The target is a putative quinol monooxygenase from Paenibacillaceae.

Target sequence: MIIIHAHLIIKPDQREQFLTHAREVTKHSRAESGNISYGFFESTEYENSFVVLEKWEDQAAIDYHVKTPHFVEFMQSVQELLAEPTHPEIFHVTPKPS

Starting nanobody, numbered sequentially along the chain: QVQLQESGGGLVQAGGSLRLSCAASAANIPLEYMGWYRQAPGKERAAAAAASYLGITTAADSVKGRFTISRDNAKNTVYLQMNSLKPEDTAVYYCAAELFYSEGYDYWGQGTQVTVSS

All structures and affinity comparisons here come from computation, not measurement.

The first variant changes binder Pro30 to Ile and Phe100 to Lys. Pro30, in CDR1, rests on target Val72 and Met75, and Phe100, in CDR3, on Val66, Phe71, Met75 and Pro88. Predicted affinity is much lower, and no reliable complex emerges. A charged lysine in this nonpolar patch is the likelier cause.

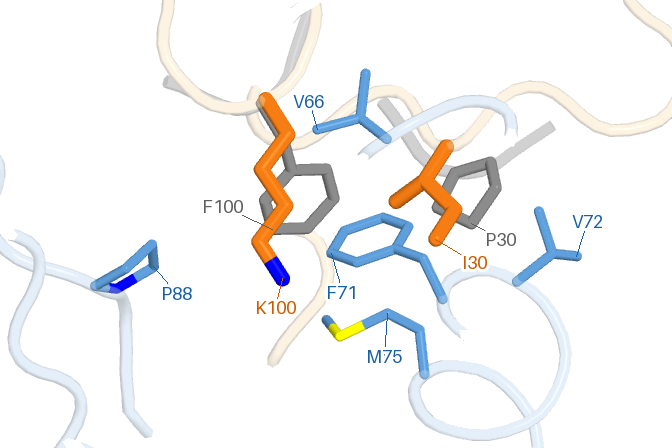
Phe100 to Lys and Pro30 to Ile, overlaid on the earlier pose near target Phe71, Val72 and Met75, with old side chains gray, new ones orange and target residues blue. Throughout, dashed lines are the polar contacts of just the one model drawn; the description keeps to bonds found in a majority of the models.

Returning to the start, the next variant makes Leu54 to Ile and Phe100 to Met. Leu54, in CDR2, contacts target Met75, Val78, Gln79, Leu82 and Thr86, and shares a backbone hydrogen bond with Thr86. Predicted affinity is far lower, with no dependable placement. Both substitutions remain hydrophobic, which suggests that shape also matters at one site or both.

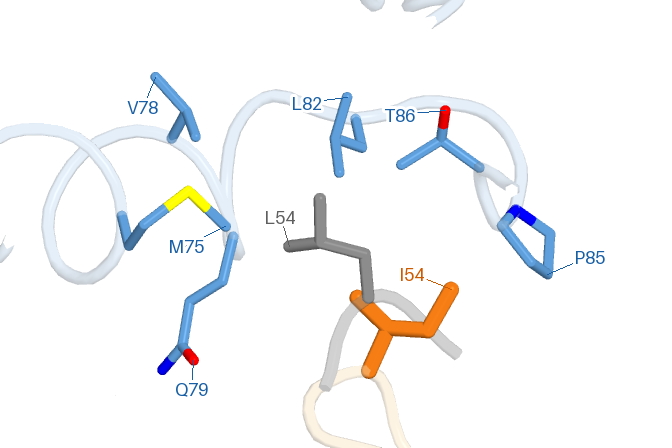
Leu54 to Ile, with target Met75, Leu82 and Thr86.

Tyr53 to Thr is paired with Tyr101 to Leu. Binder Tyr53 lies against target Met75 and hydrogen-bonds to Gln79. Tyr101 sits among Ile4, Ile62, Val66, Pro88 and Ile90, its backbone bonding to Gln59. Predicted affinity is sharply lower and the binding mode uncertain. Two rings disappear together, so either loss could be responsible.

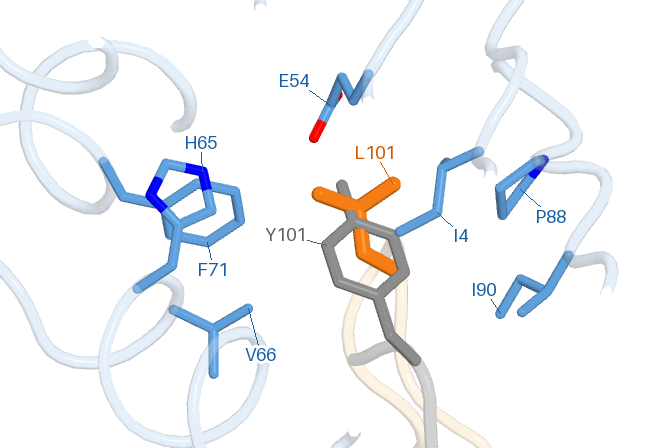
Tyr101 to Leu, with target Ile4, Val66 and Ile90.

Another variant combines Tyr101 to Arg, in that same pocket, with Ile56 to Tyr. Binder Ile56 covers the target loop at Pro85, Thr86 and His87. Predicted affinity is again much lower, without a credible pose. Burying arginine among hydrocarbon side chains is probably costly, though the bulkier residue at 56 may contribute.

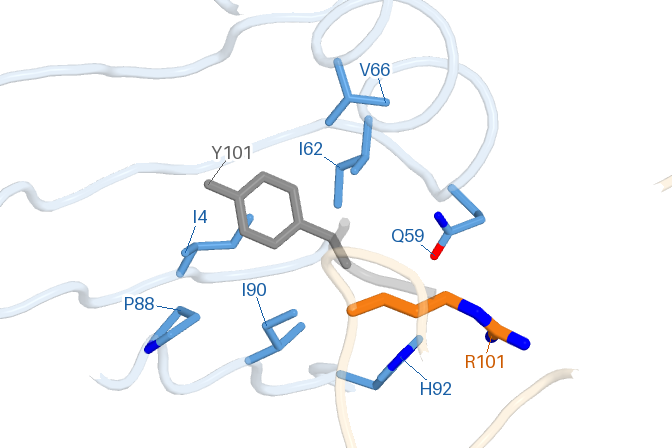
Tyr101 to Arg, with target Ile4, Ile62 and Ile90.

Tyr101 to His comes with Tyr33 to Leu, at a CDR1 position touching target His87. Predicted affinity is about unchanged, and the starting design stays the current lead. Leu33 still meets His87, and His101 keeps the pocket contacts apart from Val66 and the Gln59 bond. A smaller, more polar flat ring apparently suffices.

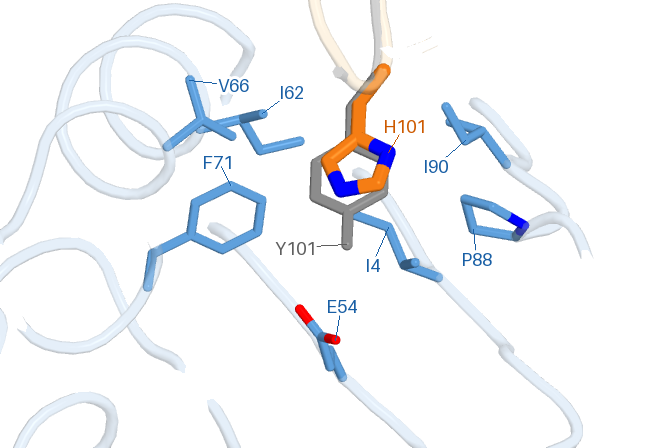
Tyr101 to His, with target Ile4, Ile62 and Pro88.

In CDR2, Tyr53 to Leu replaces the ring beside target Met75 and Gln79, while Gly55 to Gln adds a side chain where the binder only grazes Pro85 and Thr86. The variant has far lower predicted affinity and cannot be placed reliably. Leucine cannot make the tyrosine's side-chain hydrogen bond, but the cause remains unresolved.

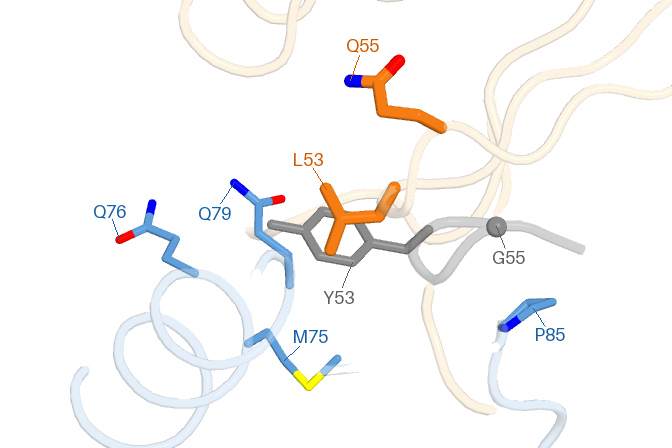
Tyr53 to Leu and Gly55 to Gln, with target Met75, Gln79 and Pro85.

Pro30 to Val and Tyr33 to Val alter the CDR1 residues facing target Val72 and Met75, and His87, respectively. Predicted affinity is higher, making this the current lead. Val30 keeps proline's partners, while Val33 has no stable contact. The contacts do not explain the gain, though releasing proline's backbone constraint might help the loop settle.

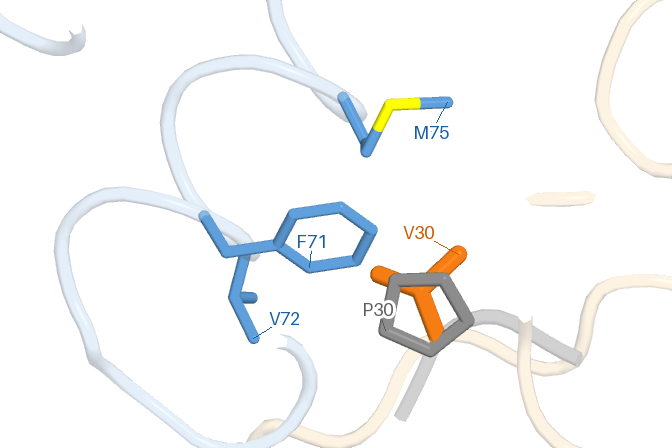
Pro30 to Val, with target Phe71, Val72 and Met75.

With both valines carried forward, Tyr53 to Asp and Phe100 to Ser replace two rings that share target Met75. Predicted affinity is much lower, and no convincing complex forms. Serine probably leaves the patch around Val66 and Phe71 uncovered, while aspartate brings charge close to the methionine.

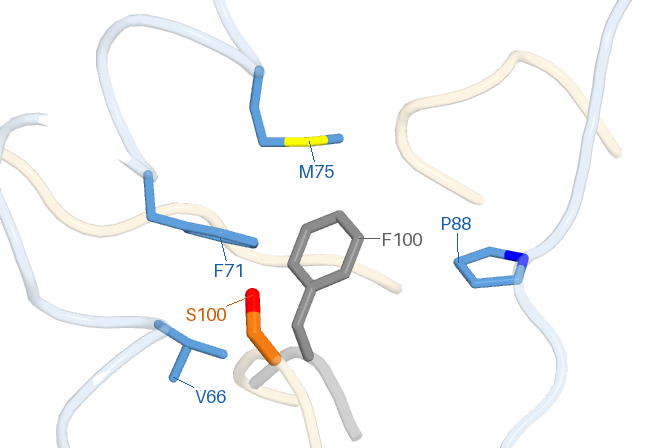
Phe100 to Ser, overlaid on the earlier pose, with target Val66, Phe71 and Met75.

Gly55 to Trp enlarges a binder residue that skims target Pro85, and Tyr101 to Phe removes the hydroxyl from the ring near Ile4 and Ile90. Predicted affinity holds roughly level, so neither is retained. Trp55 rests on Pro85 and bonds to the Gln79 backbone, while Phe101 reproduces the tyrosine's contacts. The hydroxyl seems dispensable, and added contacts need not bring a gain.

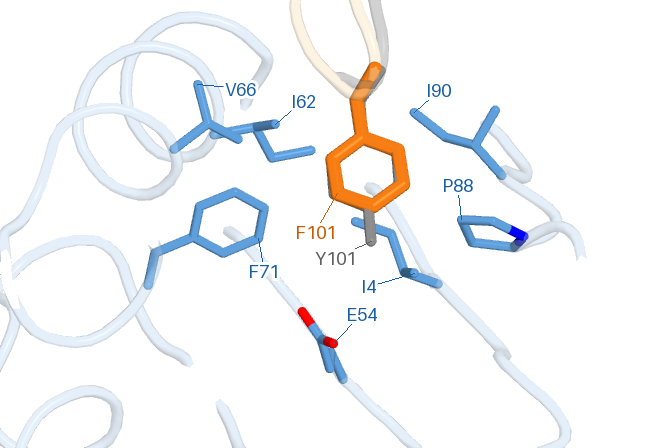
Tyr101 to Phe, with target Ile4, Ile62 and Ile90.

Leu54 to Ile returns, now with Ile56 to His. In the current lead, Leu54 touches target Met75, Gln79, Leu82 and Thr86, and Ile56 touches Pro85 and Thr86. Predicted affinity is far lower. Ile54 contacts only Pro85 and Thr86, without the backbone bond, and His56 scarcely reaches Pro85. Branching nearer the backbone may keep isoleucine from fitting where leucine does.

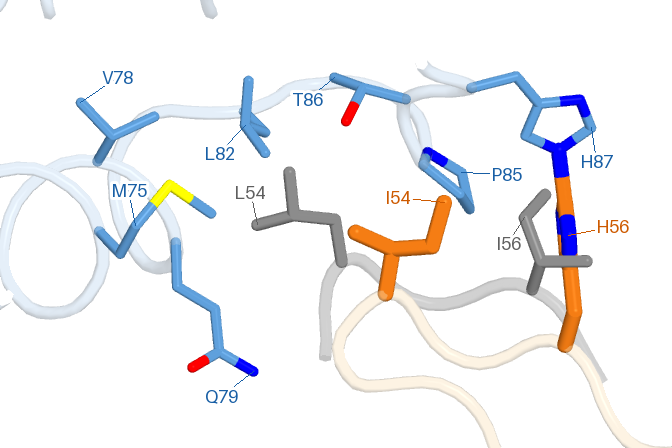
Leu54 to Ile and Ile56 to His, with target Met75, Pro85 and Thr86.

Val30 to Ile and Phe100 to Leu modify the binder residues on target Val72 and Val66, which both also touch Met75. Predicted affinity is similar, and the current lead stands. Ile30 adds Phe71, and Leu100 trades Met75 for Ile90. Position 100 evidently need not be aromatic, and the tolerance of Ile30 points further toward lysine as the earlier problem.

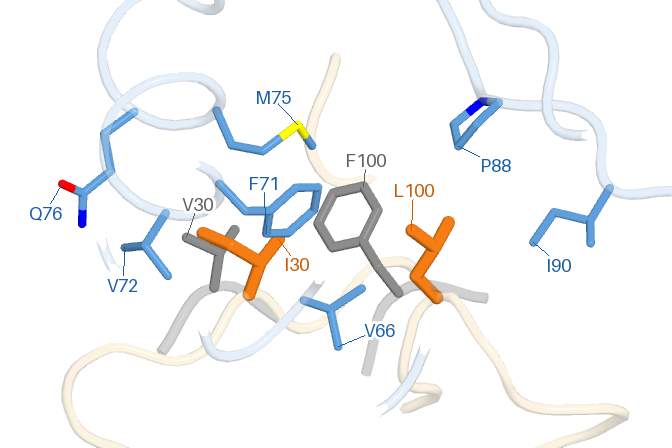
Phe100 to Leu and Val30 to Ile, with target Phe71, Met75 and Ile90.

Glu32 to Lys reverses a binder charge at the fringe of target His87 and Pro88, and Leu54 to Gln puts an amide at the site between Met75 and Thr86. Predicted affinity is markedly lower. Lys32 makes no lasting contact. Gln54 touches Pro85 and bonds twice to Thr86, but leaves Met75 and Leu82; the binder shifts, and Phe100 loses Val66. The new bonds seemingly cannot replace hydrophobic packing.

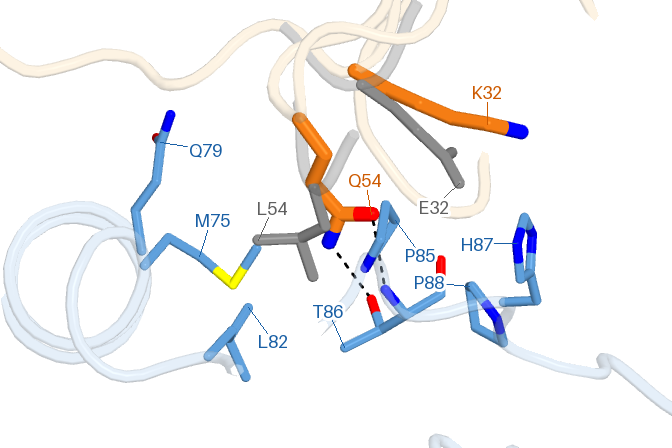
Leu54 to Gln and Glu32 to Lys, with target Met75, Thr86 and His87.

Tyr53 to Trp enlarges the ring on target Met75 and Gln79, alongside Glu98 to Arg at a CDR3 position without persistent contact. This time predicted affinity is higher, and both enter the current lead. Trp53 also reaches Leu82, and its backbone bonds to Gln79. Leu54 moves from Met75 and Thr86 toward Pro85, while Val30 gains Gln76 and Leu99 gains Val66. The broader ring may help, but Arg98, though making no steady contact, could act through charge or loop shape.

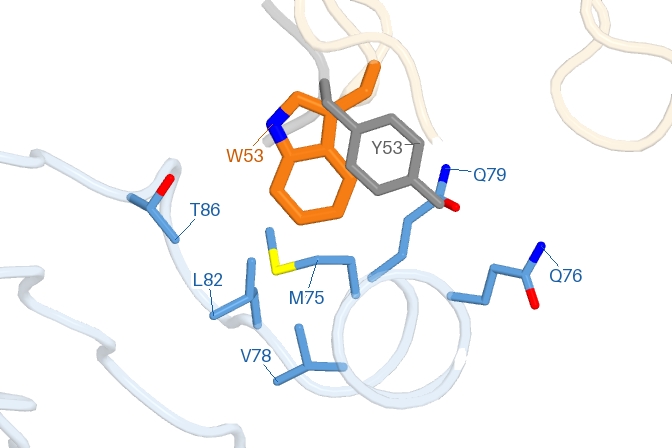
Tyr53 to Trp, with target Met75, Gln79 and Leu82.

Trp53 to His shrinks that ring, and Tyr101 to Gln removes the one in the target's Ile4 pocket, which now also touches Phe71. Predicted affinity is much lower, with no trustworthy pose. A flexible amide probably fills the pocket poorly, although His53 may share the blame.

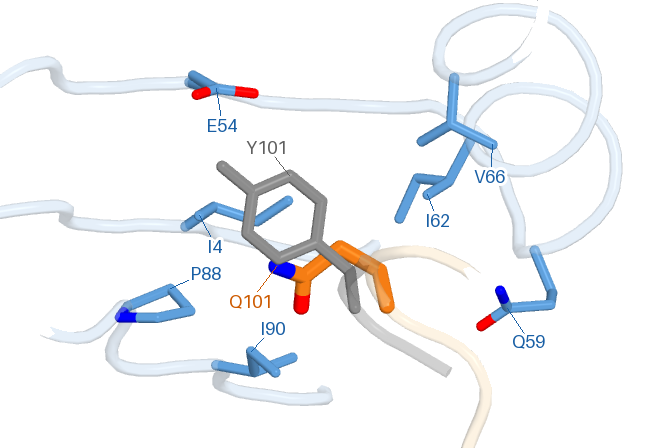
Tyr101 to Gln, with target Ile4, Val66 and Ile90.

Leu54 to Asn accompanies Glu103 to His. Binder Leu54 now lies on target Leu82 and Pro85, and Glu103, in CDR3, only brushes His92. Predicted affinity is lower. Asn54 keeps Pro85 and bonds to the Thr86 backbone but loses Leu82, while His103 bonds to Gln59. Once more, polar gains appear not to repay the loss of leucine.

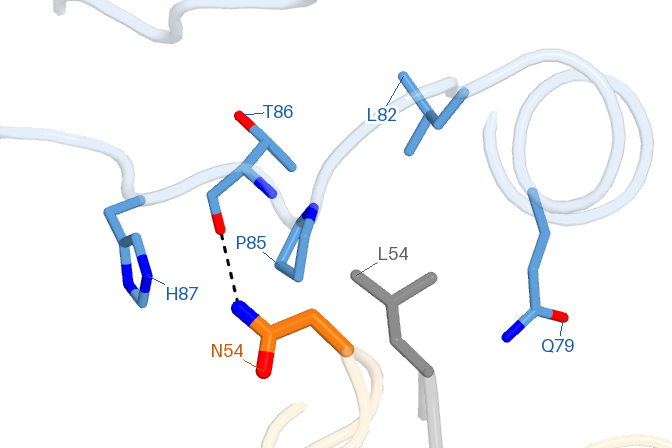
Leu54 to Asn, with target Leu82, Pro85 and Thr86.

Within CDR3, Leu99 to Ile alters a contact with target Val66, and Tyr101 to Leu alters the pocket residue. The result is a far lower predicted affinity. Ile99 hardly meets Val66, yet Leu101 keeps all its partners except Phe71, and CDR2 rearranges. These contacts do not readily explain so large a drop; leucine may fill the space less snugly than a ring.

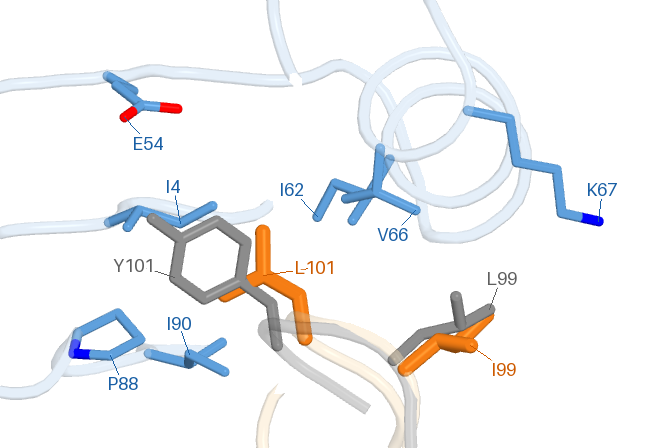
Tyr101 to Leu and Leu99 to Ile, with target Ile4, Val66 and Ile90.

Ile56 to Gly strips the binder side chain from target Pro85, while Tyr101 to Arg revisits the pocket. Predicted affinity is substantially lower. Gly56 is almost out of contact. Arg101 forms a salt bridge with target Glu54 but loses Val66, Phe71, Pro88 and the Gln59 bond. The ion pair probably cannot offset the lost packing.

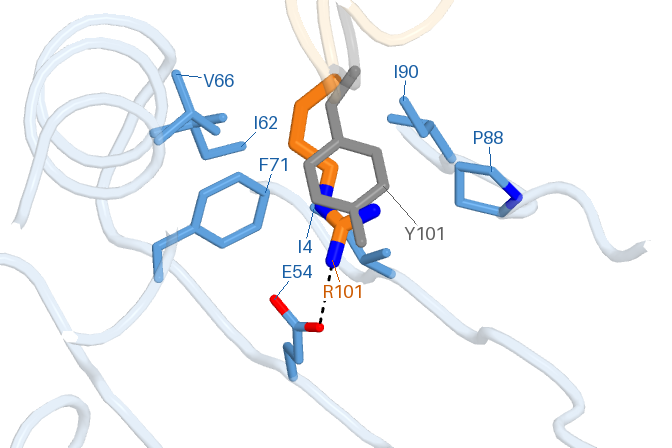
Tyr101 to Arg, with target Ile4, Glu54 and Ile90.

Trp53 to Ser removes the ring from target Met75, Gln79 and Leu82, and Tyr101 to Phe again removes the pocket residue's hydroxyl. Predicted affinity is essentially the same, leaving the current lead in place. Ser53 merely grazes Gln79, but Leu54 and Ile56 regain Thr86, and Phe101 keeps most contacts. Neighbors can apparently compensate at 53, so a ring there is not essential.

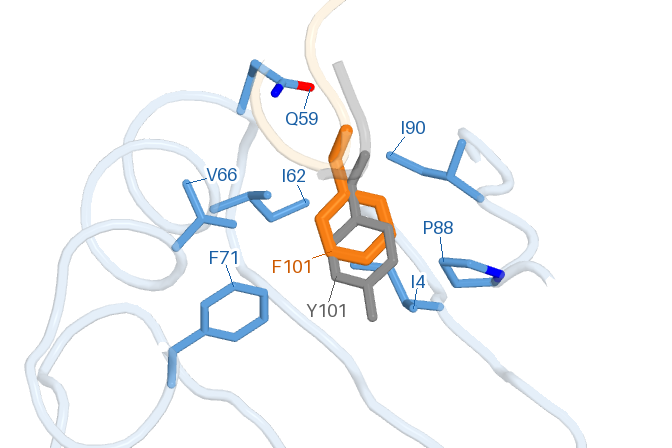
Tyr101 to Phe, with target Ile4, Val66 and Pro88.

Val33 to Tyr restores the original residue where valine has no stable contact, and Trp53 to Phe trims the ring on target Met75, Gln79 and Leu82. Predicted affinity is higher, and the variant becomes the current lead. Tyr33 packs against and hydrogen-bonds to His87, and Phe53 lies along Met75, Gln76 and Gln79. Leu54 recovers Met75 and its Thr86 backbone bond. The smaller ring may leave leucine more room, though the substitutions' effects cannot be separated.

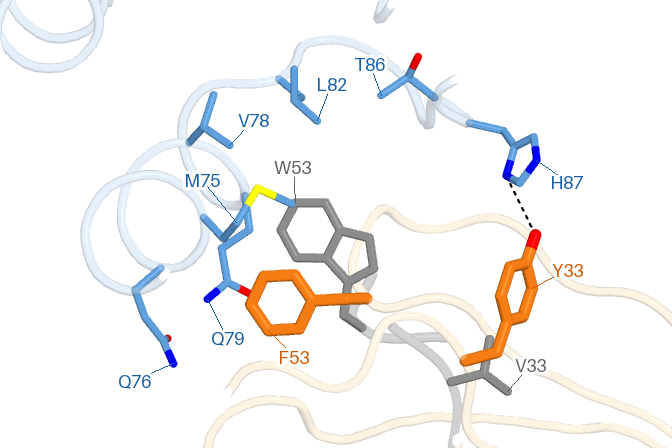
Trp53 to Phe and Val33 to Tyr, with target Met75, Gln79 and His87.

This design is the best overall, with a confidently modelled interface and far higher predicted affinity than the start. Its net substitutions are Pro30 to Val, Tyr53 to Phe and Glu98 to Arg.

Final sequence: QVQLQESGGGLVQAGGSLRLSCAASAANIVLEYMGWYRQAPGKERAAAAAASFLGITTAADSVKGRFTISRDNAKNTVYLQMNSLKPEDTAVYYCAARLFYSEGYDYWGQGTQVTVSS

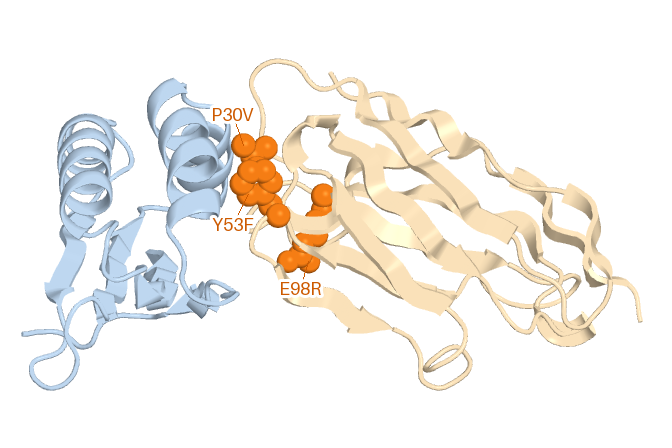
The final complex, with target pale blue, binder pale orange and side chains differing from the start as orange spheres.

Since every substitution comes paired, the preferences are inferences. The predictions favor a flat ring at binder position 101, in the target pocket of Ile4, Ile62, Val66, Pro88 and Ile90: tyrosine, phenylalanine or histidine. At 100 they favor phenylalanine or leucine against Val66 and Phe71. At 54 they favor leucine, spanning Met75 and the Thr86 loop, with isoleucine at 56 over Pro85.

Around this core, the preferred arrangement has a compact hydrophobe at binder position 30 on target Val72 and Met75, phenylalanine at the more permissive position 53, tyrosine at 33 on His87, and framework Asn73 bonding to Gln79. The predictions disfavor replacing Leu54, even with its isomer, putting small polar or charged residues at 100, or putting non-aromatic residues at 101. Trading hydrophobic fit for a hydrogen bond or salt bridge is expected to weaken binding.